Designing a minibinder against a Nostoc DUF2190 family protein

The starting design was a 67-residue minibinder that lay with its third strand along an exposed strand of its target, a DUF2190 family protein from Nostoc. All structures and binding effects here are computed predictions, not experimental findings.

The target sequence: MAISYQAQSTVAGVQRAPGYLTVTTAGSIAAGAKSVFIYNAGTKNGIVLGANIVPGQGLSWETTGNDTIGAIAYDPTKDAAATATGTTFWISSLS

The starting design: DNIMKAIELMVERKNAKLKGKVKEFNKAFEKFKGVFKDMDEVELIVSDEGILAIFRSKNLIIRFYIS

Binder residues Asn59, Ile61, Arg63, Tyr65 and Ser67 made a ladder of backbone hydrogen bonds to target Thr64, Glu62, Ser60, Gly58 and Gly56, respectively. Between the rungs, binder Leu60 and Ile62 rested on target Trp61, and binder Phe64 on target Gln57 and Leu59. From the binder's second helix, Phe32 reached into a hydrophobic patch around target Val48, Leu49 and Ile53. This design was our initial lead, and every mutation I describe was in the binder.

We began with Ala28→Glu, Leu52→Arg and Ile62→Glu. Ala28, in the second helix, grazed target Asn52 and Gln57; Leu52, in the second strand, had no lasting contact; and Ile62 lay against target Trp61. Following these mutations, predicted binding was greatly reduced. No reliable pose emerged. Three new charges at nonpolar sites may have disturbed the fold or the interface, but I could not separate their effects.

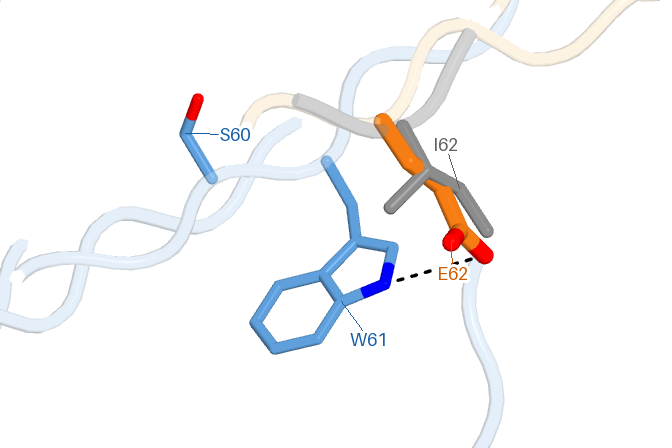
Ile62→Glu beside target Ser60 and Trp61, with the old side chain gray, the new one orange and target residues blue. The close-ups each come from a single predicted structure, whose polar contacts are dashed; only those that persist from model to model count as bonds in the text.

Ile7→Ala shortened a first-helix residue that had no regular contact with the target. In this mutant, the modelled bond with the target was weaker than in the current lead. Its placement became uncertain. Perhaps isoleucine supported the helix in this particular design, though the contacts offered no explanation.

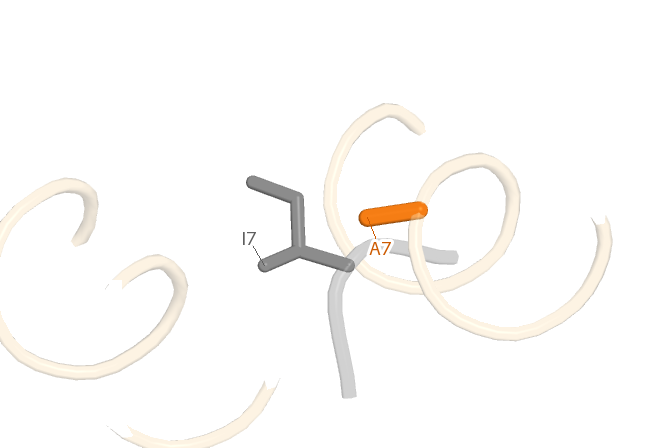
Ile7→Ala, with no target residue near enough to draw.

Tyr65→Gln changed a third-strand residue that lay against target Tyr39, Gly58 and Leu59. According to the prediction, this mutant bound worse than the current lead. It could not be placed with confidence. Glutamine can make the same backbone hydrogen bond, so the likely loss was the broad aromatic surface.

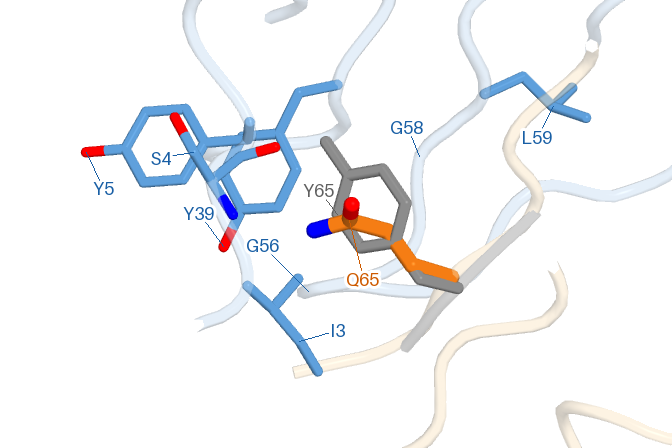
Tyr65→Gln laid onto the earlier pose, near target residues including Tyr39, Gly58 and Leu59.

Asn2→Gln and Arg13→Met in the first helix came with Met39→Phe in a loop, all at sites without steady target contact. With these mutations, the computed association seemed to deteriorate sharply. No dependable pose remained to show which was responsible.

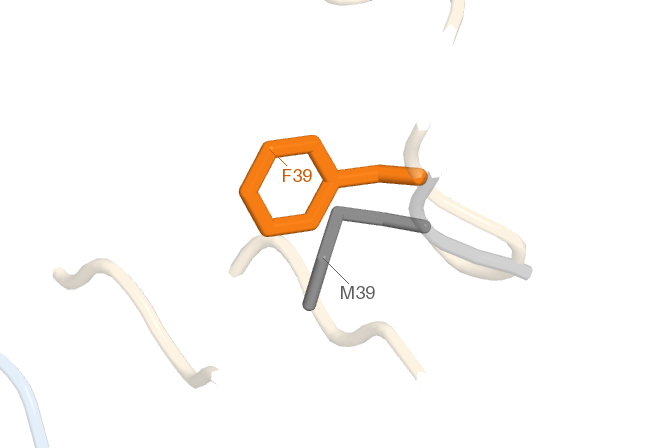
Met39→Phe, with no target residue close by.

Gly34→Glu added a side chain in the second helix, where glycine had not engaged the target. My read of the prediction was a probable large gain in affinity, and this mutant became the current lead. Glu34 made no lasting contact either, but the pose shifted. Binder Lys31 met target Gly50 and binder Phe36 met target Leu49, while binder Asn59 lost its hydrogen bond to target Asp67. Glycine tends to loosen helices, so glutamate may have steadied this one and the side chains around it.

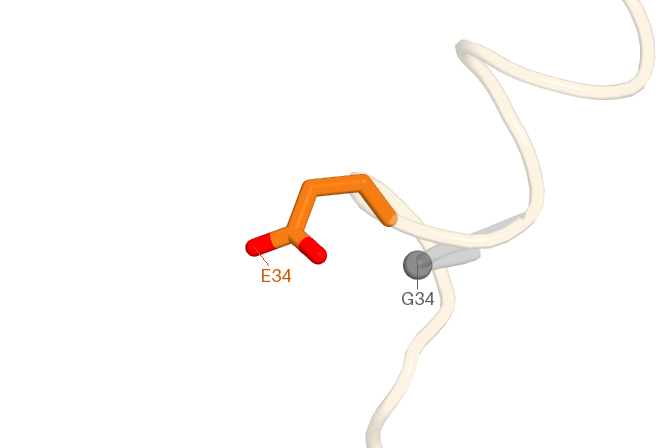
Gly34→Glu, with no target residue within drawing range.

Leu60→Lys, Phe64→Arg and Tyr65→Phe all fell in the third strand. On the target, the leucine had touched Trp61, the phenylalanine Gln57 and Leu59, and the tyrosine Tyr39 and Gly58. With the current lead as the baseline, these mutations greatly lowered predicted affinity. There was no trustworthy pose. I suspected the two charges placed against hydrophobic partners more than the missing tyrosine hydroxyl, though none was tested alone.

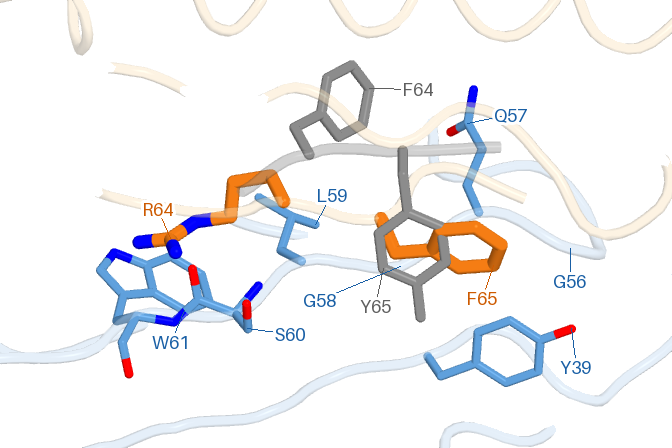
Tyr65→Phe and Phe64→Arg laid onto the earlier pose, near target residues including Tyr39, Gln57 and Leu59.

Ile7→Ser was paired with Lys21→Asp. Ile7 still lacked a target partner, while Lys21, in a loop, touched target Val54 and hydrogen-bonded to the backbone of target Pro55. Following these mutations, predicted binding was enhanced, and both were carried forward. Neither new residue held a steady contact, so the interface did not explain the gain, although the lysine's contacts were apparently dispensable.

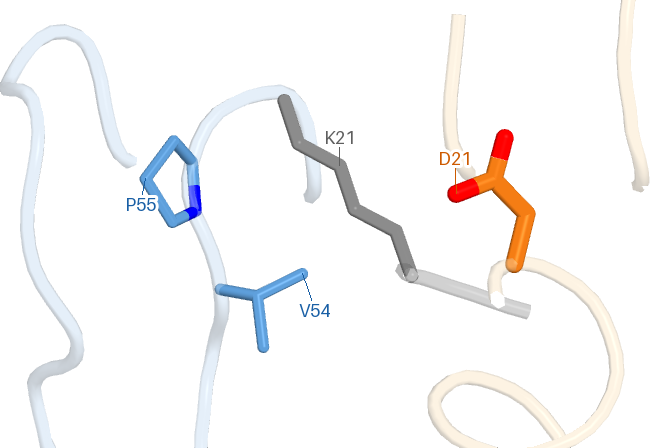
Lys21→Asp beside target Val54 and Pro55.

Asn2→Gln and Leu18→Asp in the first helix joined Ala53→Val in the second strand, none at a contact site. In this mutant, the bond with the target was predicted to be weaker than in the current lead. The new residues stayed off the target, but others rearranged. Binder Asp21, Glu24 and Phe25 gained contacts, while binder Phe36 left target Leu59 and binder Ile66 left target Gln57. Aspartate suits helices poorly and may have unsettled this one.

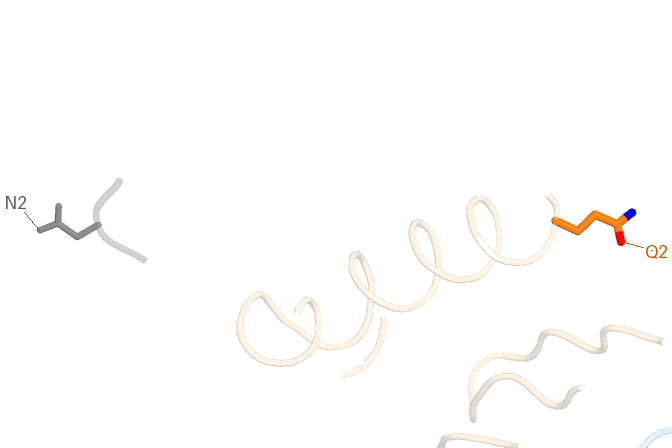
Asn2→Gln, with the old binder laid onto the new pose and no target residue nearby.

Lys19→Ala, in the first helix, was tried with Met39→Phe, and neither original residue had a consistent target partner. According to the prediction, the mutant bound worse than the current lead. Both sites remained out of contact. Elsewhere, binder Glu24, Leu60 and Ile66 gained contacts, but binder Phe36 lost target Leu59 and binder Tyr65 lost target Tyr39. That aromatic packing may have been worth more than what replaced it.

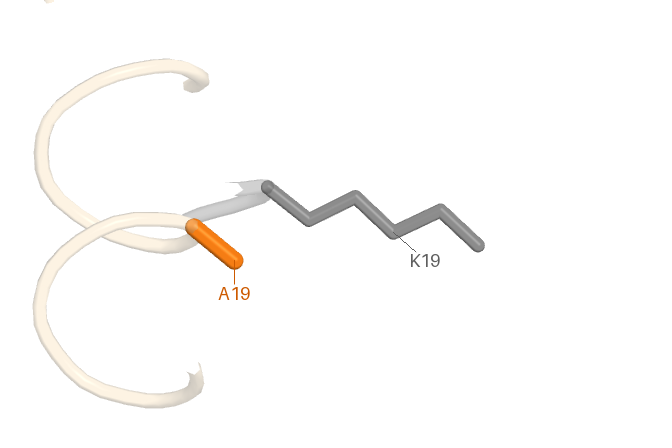
Lys19→Ala, with no target residue close enough to show.

Glu8→Lys and Asn15→Asp in the first helix came with Phe55→Pro in the second strand, all outside the contact surface. With these mutations, the modelled association seemed to deteriorate severely. No convincing pose was found. Proline was my suspect, since it lacks the backbone hydrogen that strands use for pairing.

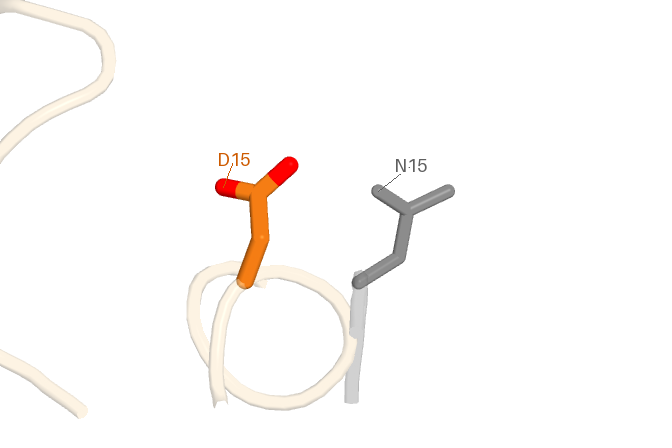
Asn15→Asp laid onto the earlier pose, with no target residue nearby.

Phe55→Pro was then tried alone, at that same noncontacting site. I read the prediction as a probable large loss in affinity. Again the binder had no reliable placement, so proline was enough to do the damage. It probably disrupted the sheet that supported the binding strand, while also removing a large hydrophobic side chain.

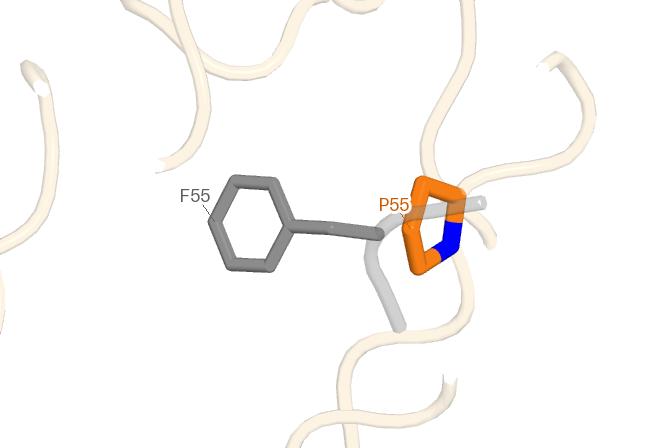
Phe55→Pro laid onto the earlier pose, with no target residue in range.

Asp1→Ser at the chain's start joined Glu8→Lys and Arg13→Met in the first helix, where none had steadily touched the target. Relative to the current lead, these mutations raised predicted affinity, and all three were kept. Ser1 only brushed target Leu49, but the pose shifted. Binder Met4 took over target Gly50 and Ala51 from the second helix, and binder Ser7 hydrogen-bonded to the backbone of target Asn52. Bringing the first helix into the interface may have supplied the gain, though no single mutation could be credited.

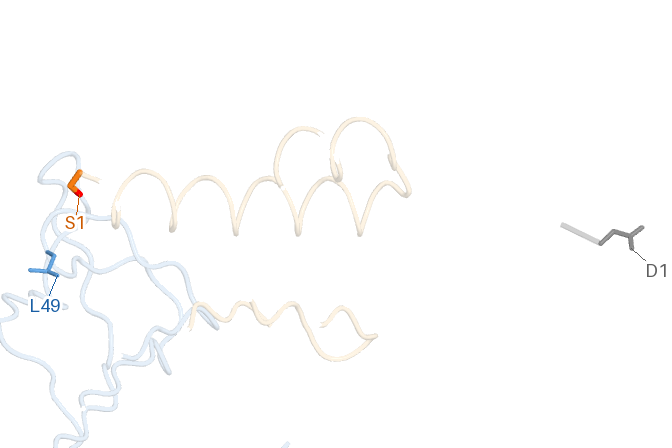
Asp1→Ser beside target Leu49, with the old binder laid onto the new pose.

Next came Glu49→Ile, Leu60→Ser and Arg63→Ile. Glu49, in a loop, had no stable contact, Leu60 skimmed target residues Trp61 to Thr63, and Arg63 paired with target Ser60 while forming a salt bridge to target Glu62. Following these mutations, computed binding was reduced. The binder sat differently, with its Ser60 hydrogen-bonded to target Asp67 and its Ile63 backbone paired with target Glu62. The salt bridge may have helped hold the strands in register.

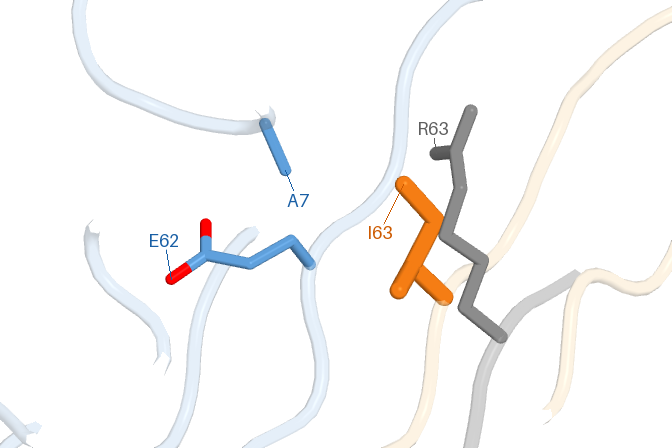
Arg63→Ile near target Ala7 and Glu62, with the old binder laid onto the new pose.

Asn15→Asp, Met39→Phe and Ala53→Val altered helix, loop and strand sites that lacked target contacts. In this mutant, the predicted bond with the target was stronger than in the current lead, which it replaced. The new residues made no steady contacts, but binder Leu60 settled against target Trp61, perhaps through adjusted packing within the binder. Each mutation had appeared earlier in a losing combination, so a group's result was a poor guide to its members.

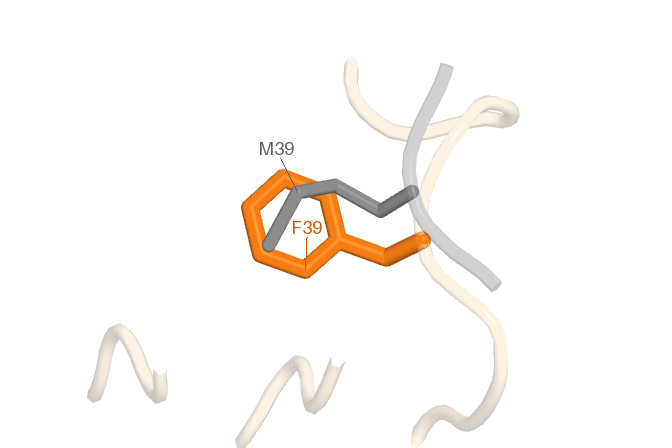
Met39→Phe, with no target residue near enough to appear.

Met4→Glu, Lys8→Arg and Ile62→Glu followed. Met4 had covered target Gly50 and Ala51, Lys8 had no target partner, and Ile62 rested on target Trp61. According to the prediction, this mutant bound worse than the current lead. Binder Glu4 kept only target Ala51, while binder Glu62 still touched target Trp61 and added a hydrogen bond to it. That bond probably did not repay the cost of partly burying charges where nonpolar side chains had been.

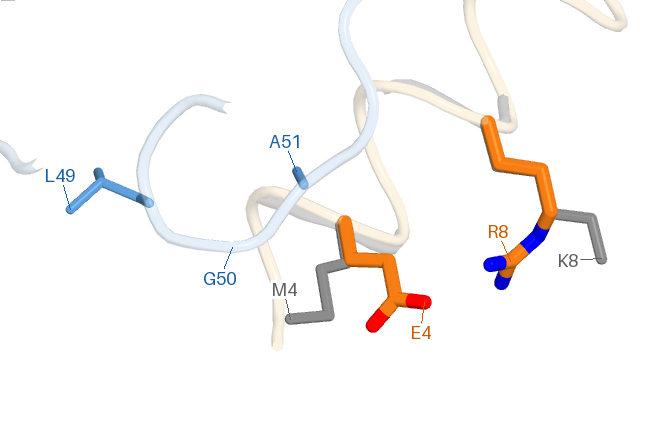
Met4→Glu and Lys8→Arg, with target Leu49, Gly50 and Ala51.

Ser7→Ala removed a hydroxyl that hydrogen-bonded to target Gln57 and the backbone of target Asn52. With this mutation, the predicted association seemed to hold, and the current lead stayed. Only the bond from the residue's own backbone to target Gln57 survived. The hydroxyl's bonds apparently added little, perhaps because water could serve those partners equally well.

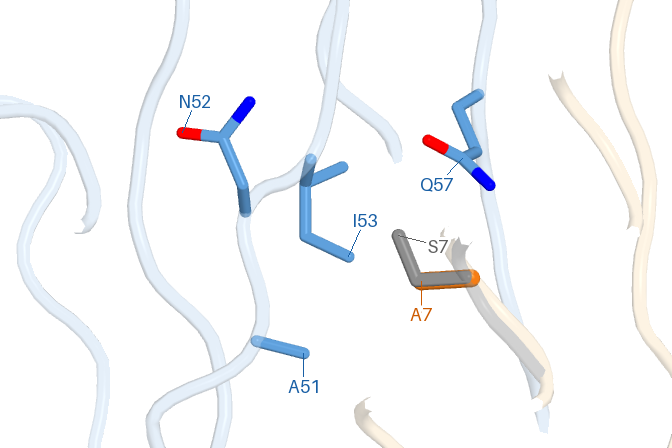
Ser7→Ala near target Ala51, Asn52, Ile53 and Gln57, with the old binder laid onto the new pose.

Ser7→Leu replaced the same hydrogen-bonding serine with a larger, nonpolar residue. My read was probably no real difference in predicted affinity, so serine remained. Leu7 kept the backbone bond to target Gln57 and leaned against that residue, while binder Met4 lost target Gly50. The changes may have cancelled out, and in this background the position looked tolerant.

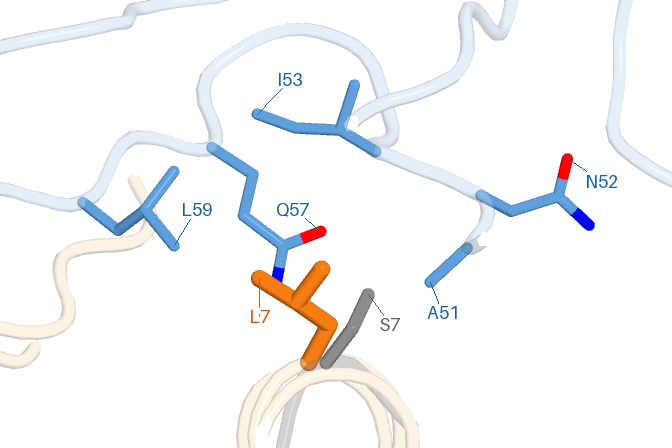
Ser7→Leu among target Ala51, Asn52, Ile53, Gln57 and Leu59.

Ile61→Trp enlarged a third-strand residue that both touched target Glu62 and paired with its backbone. Against the current lead, this mutation greatly lowered expected affinity. The tryptophan still touched target Glu62, but the backbone bond vanished and the pose shifted. Hydrogen bonds from binder Asn59 to target Asp67 and from binder Arg63 to target Ser60 also went. The bulky ring probably pried open a pairing that strand-favoring isoleucine had supported.

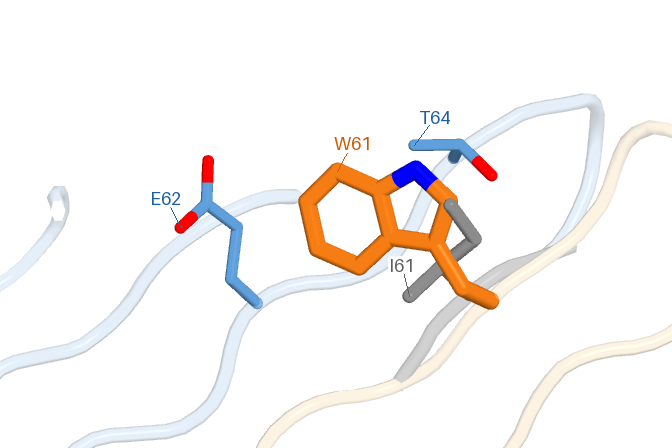
Ile61→Trp near target Glu62 and Thr64, with the old binder laid onto the new pose.

The best design overall therefore carried Asp1→Ser, Ile7→Ser, Glu8→Lys, Arg13→Met, Asn15→Asp, Lys21→Asp, Gly34→Glu, Met39→Phe and Ala53→Val. It was predicted to bind far better than the start, with a confidently modelled interface.

Its sequence: SNIMKASKLMVEMKDAKLKGDVKEFNKAFEKFKEVFKDFDEVELIVSDEGILVIFRSKNLIIRFYIS

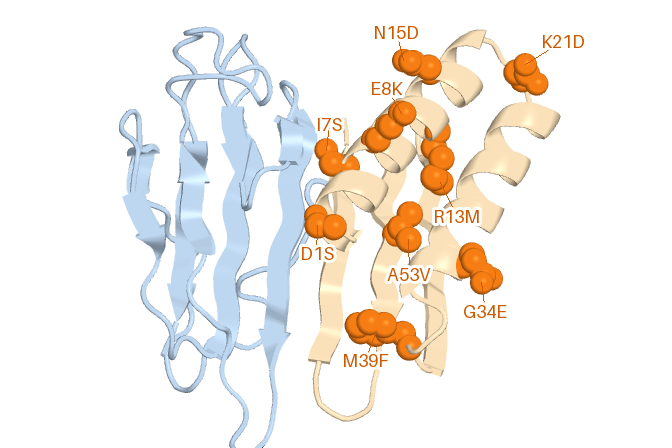
The final complex, with the target pale blue, the binder pale orange and side chains that differ from the start as orange spheres.

So what did this target want? The predictions favored an unbroken backbone pairing between binder residues 59 to 67 and target residues 64 to 56. Along it, they favored nonpolar Leu60 and Ile62 against target Trp61, aromatic Phe64 and Tyr65 against target Leu59 and Tyr39, and compact Ile61 and positive Arg63 beside target Glu62. Only binder positions 61 and 65 were tested singly there, so the other preferences were less certain. In the first helix, nonpolar Met4 seemed suited to target Gly50 and Ala51, while position 7 eventually accepted serine, alanine or leucine.

Every predicted gain left the pairing strand's sequence alone and changed the structure around it, most clearly by replacing a helical glycine. The things to avoid, by these predictions, were charges on the hydrophobic contacts, loss of the ring at binder position 65, a bulky ring at 61, and proline in the supporting sheet.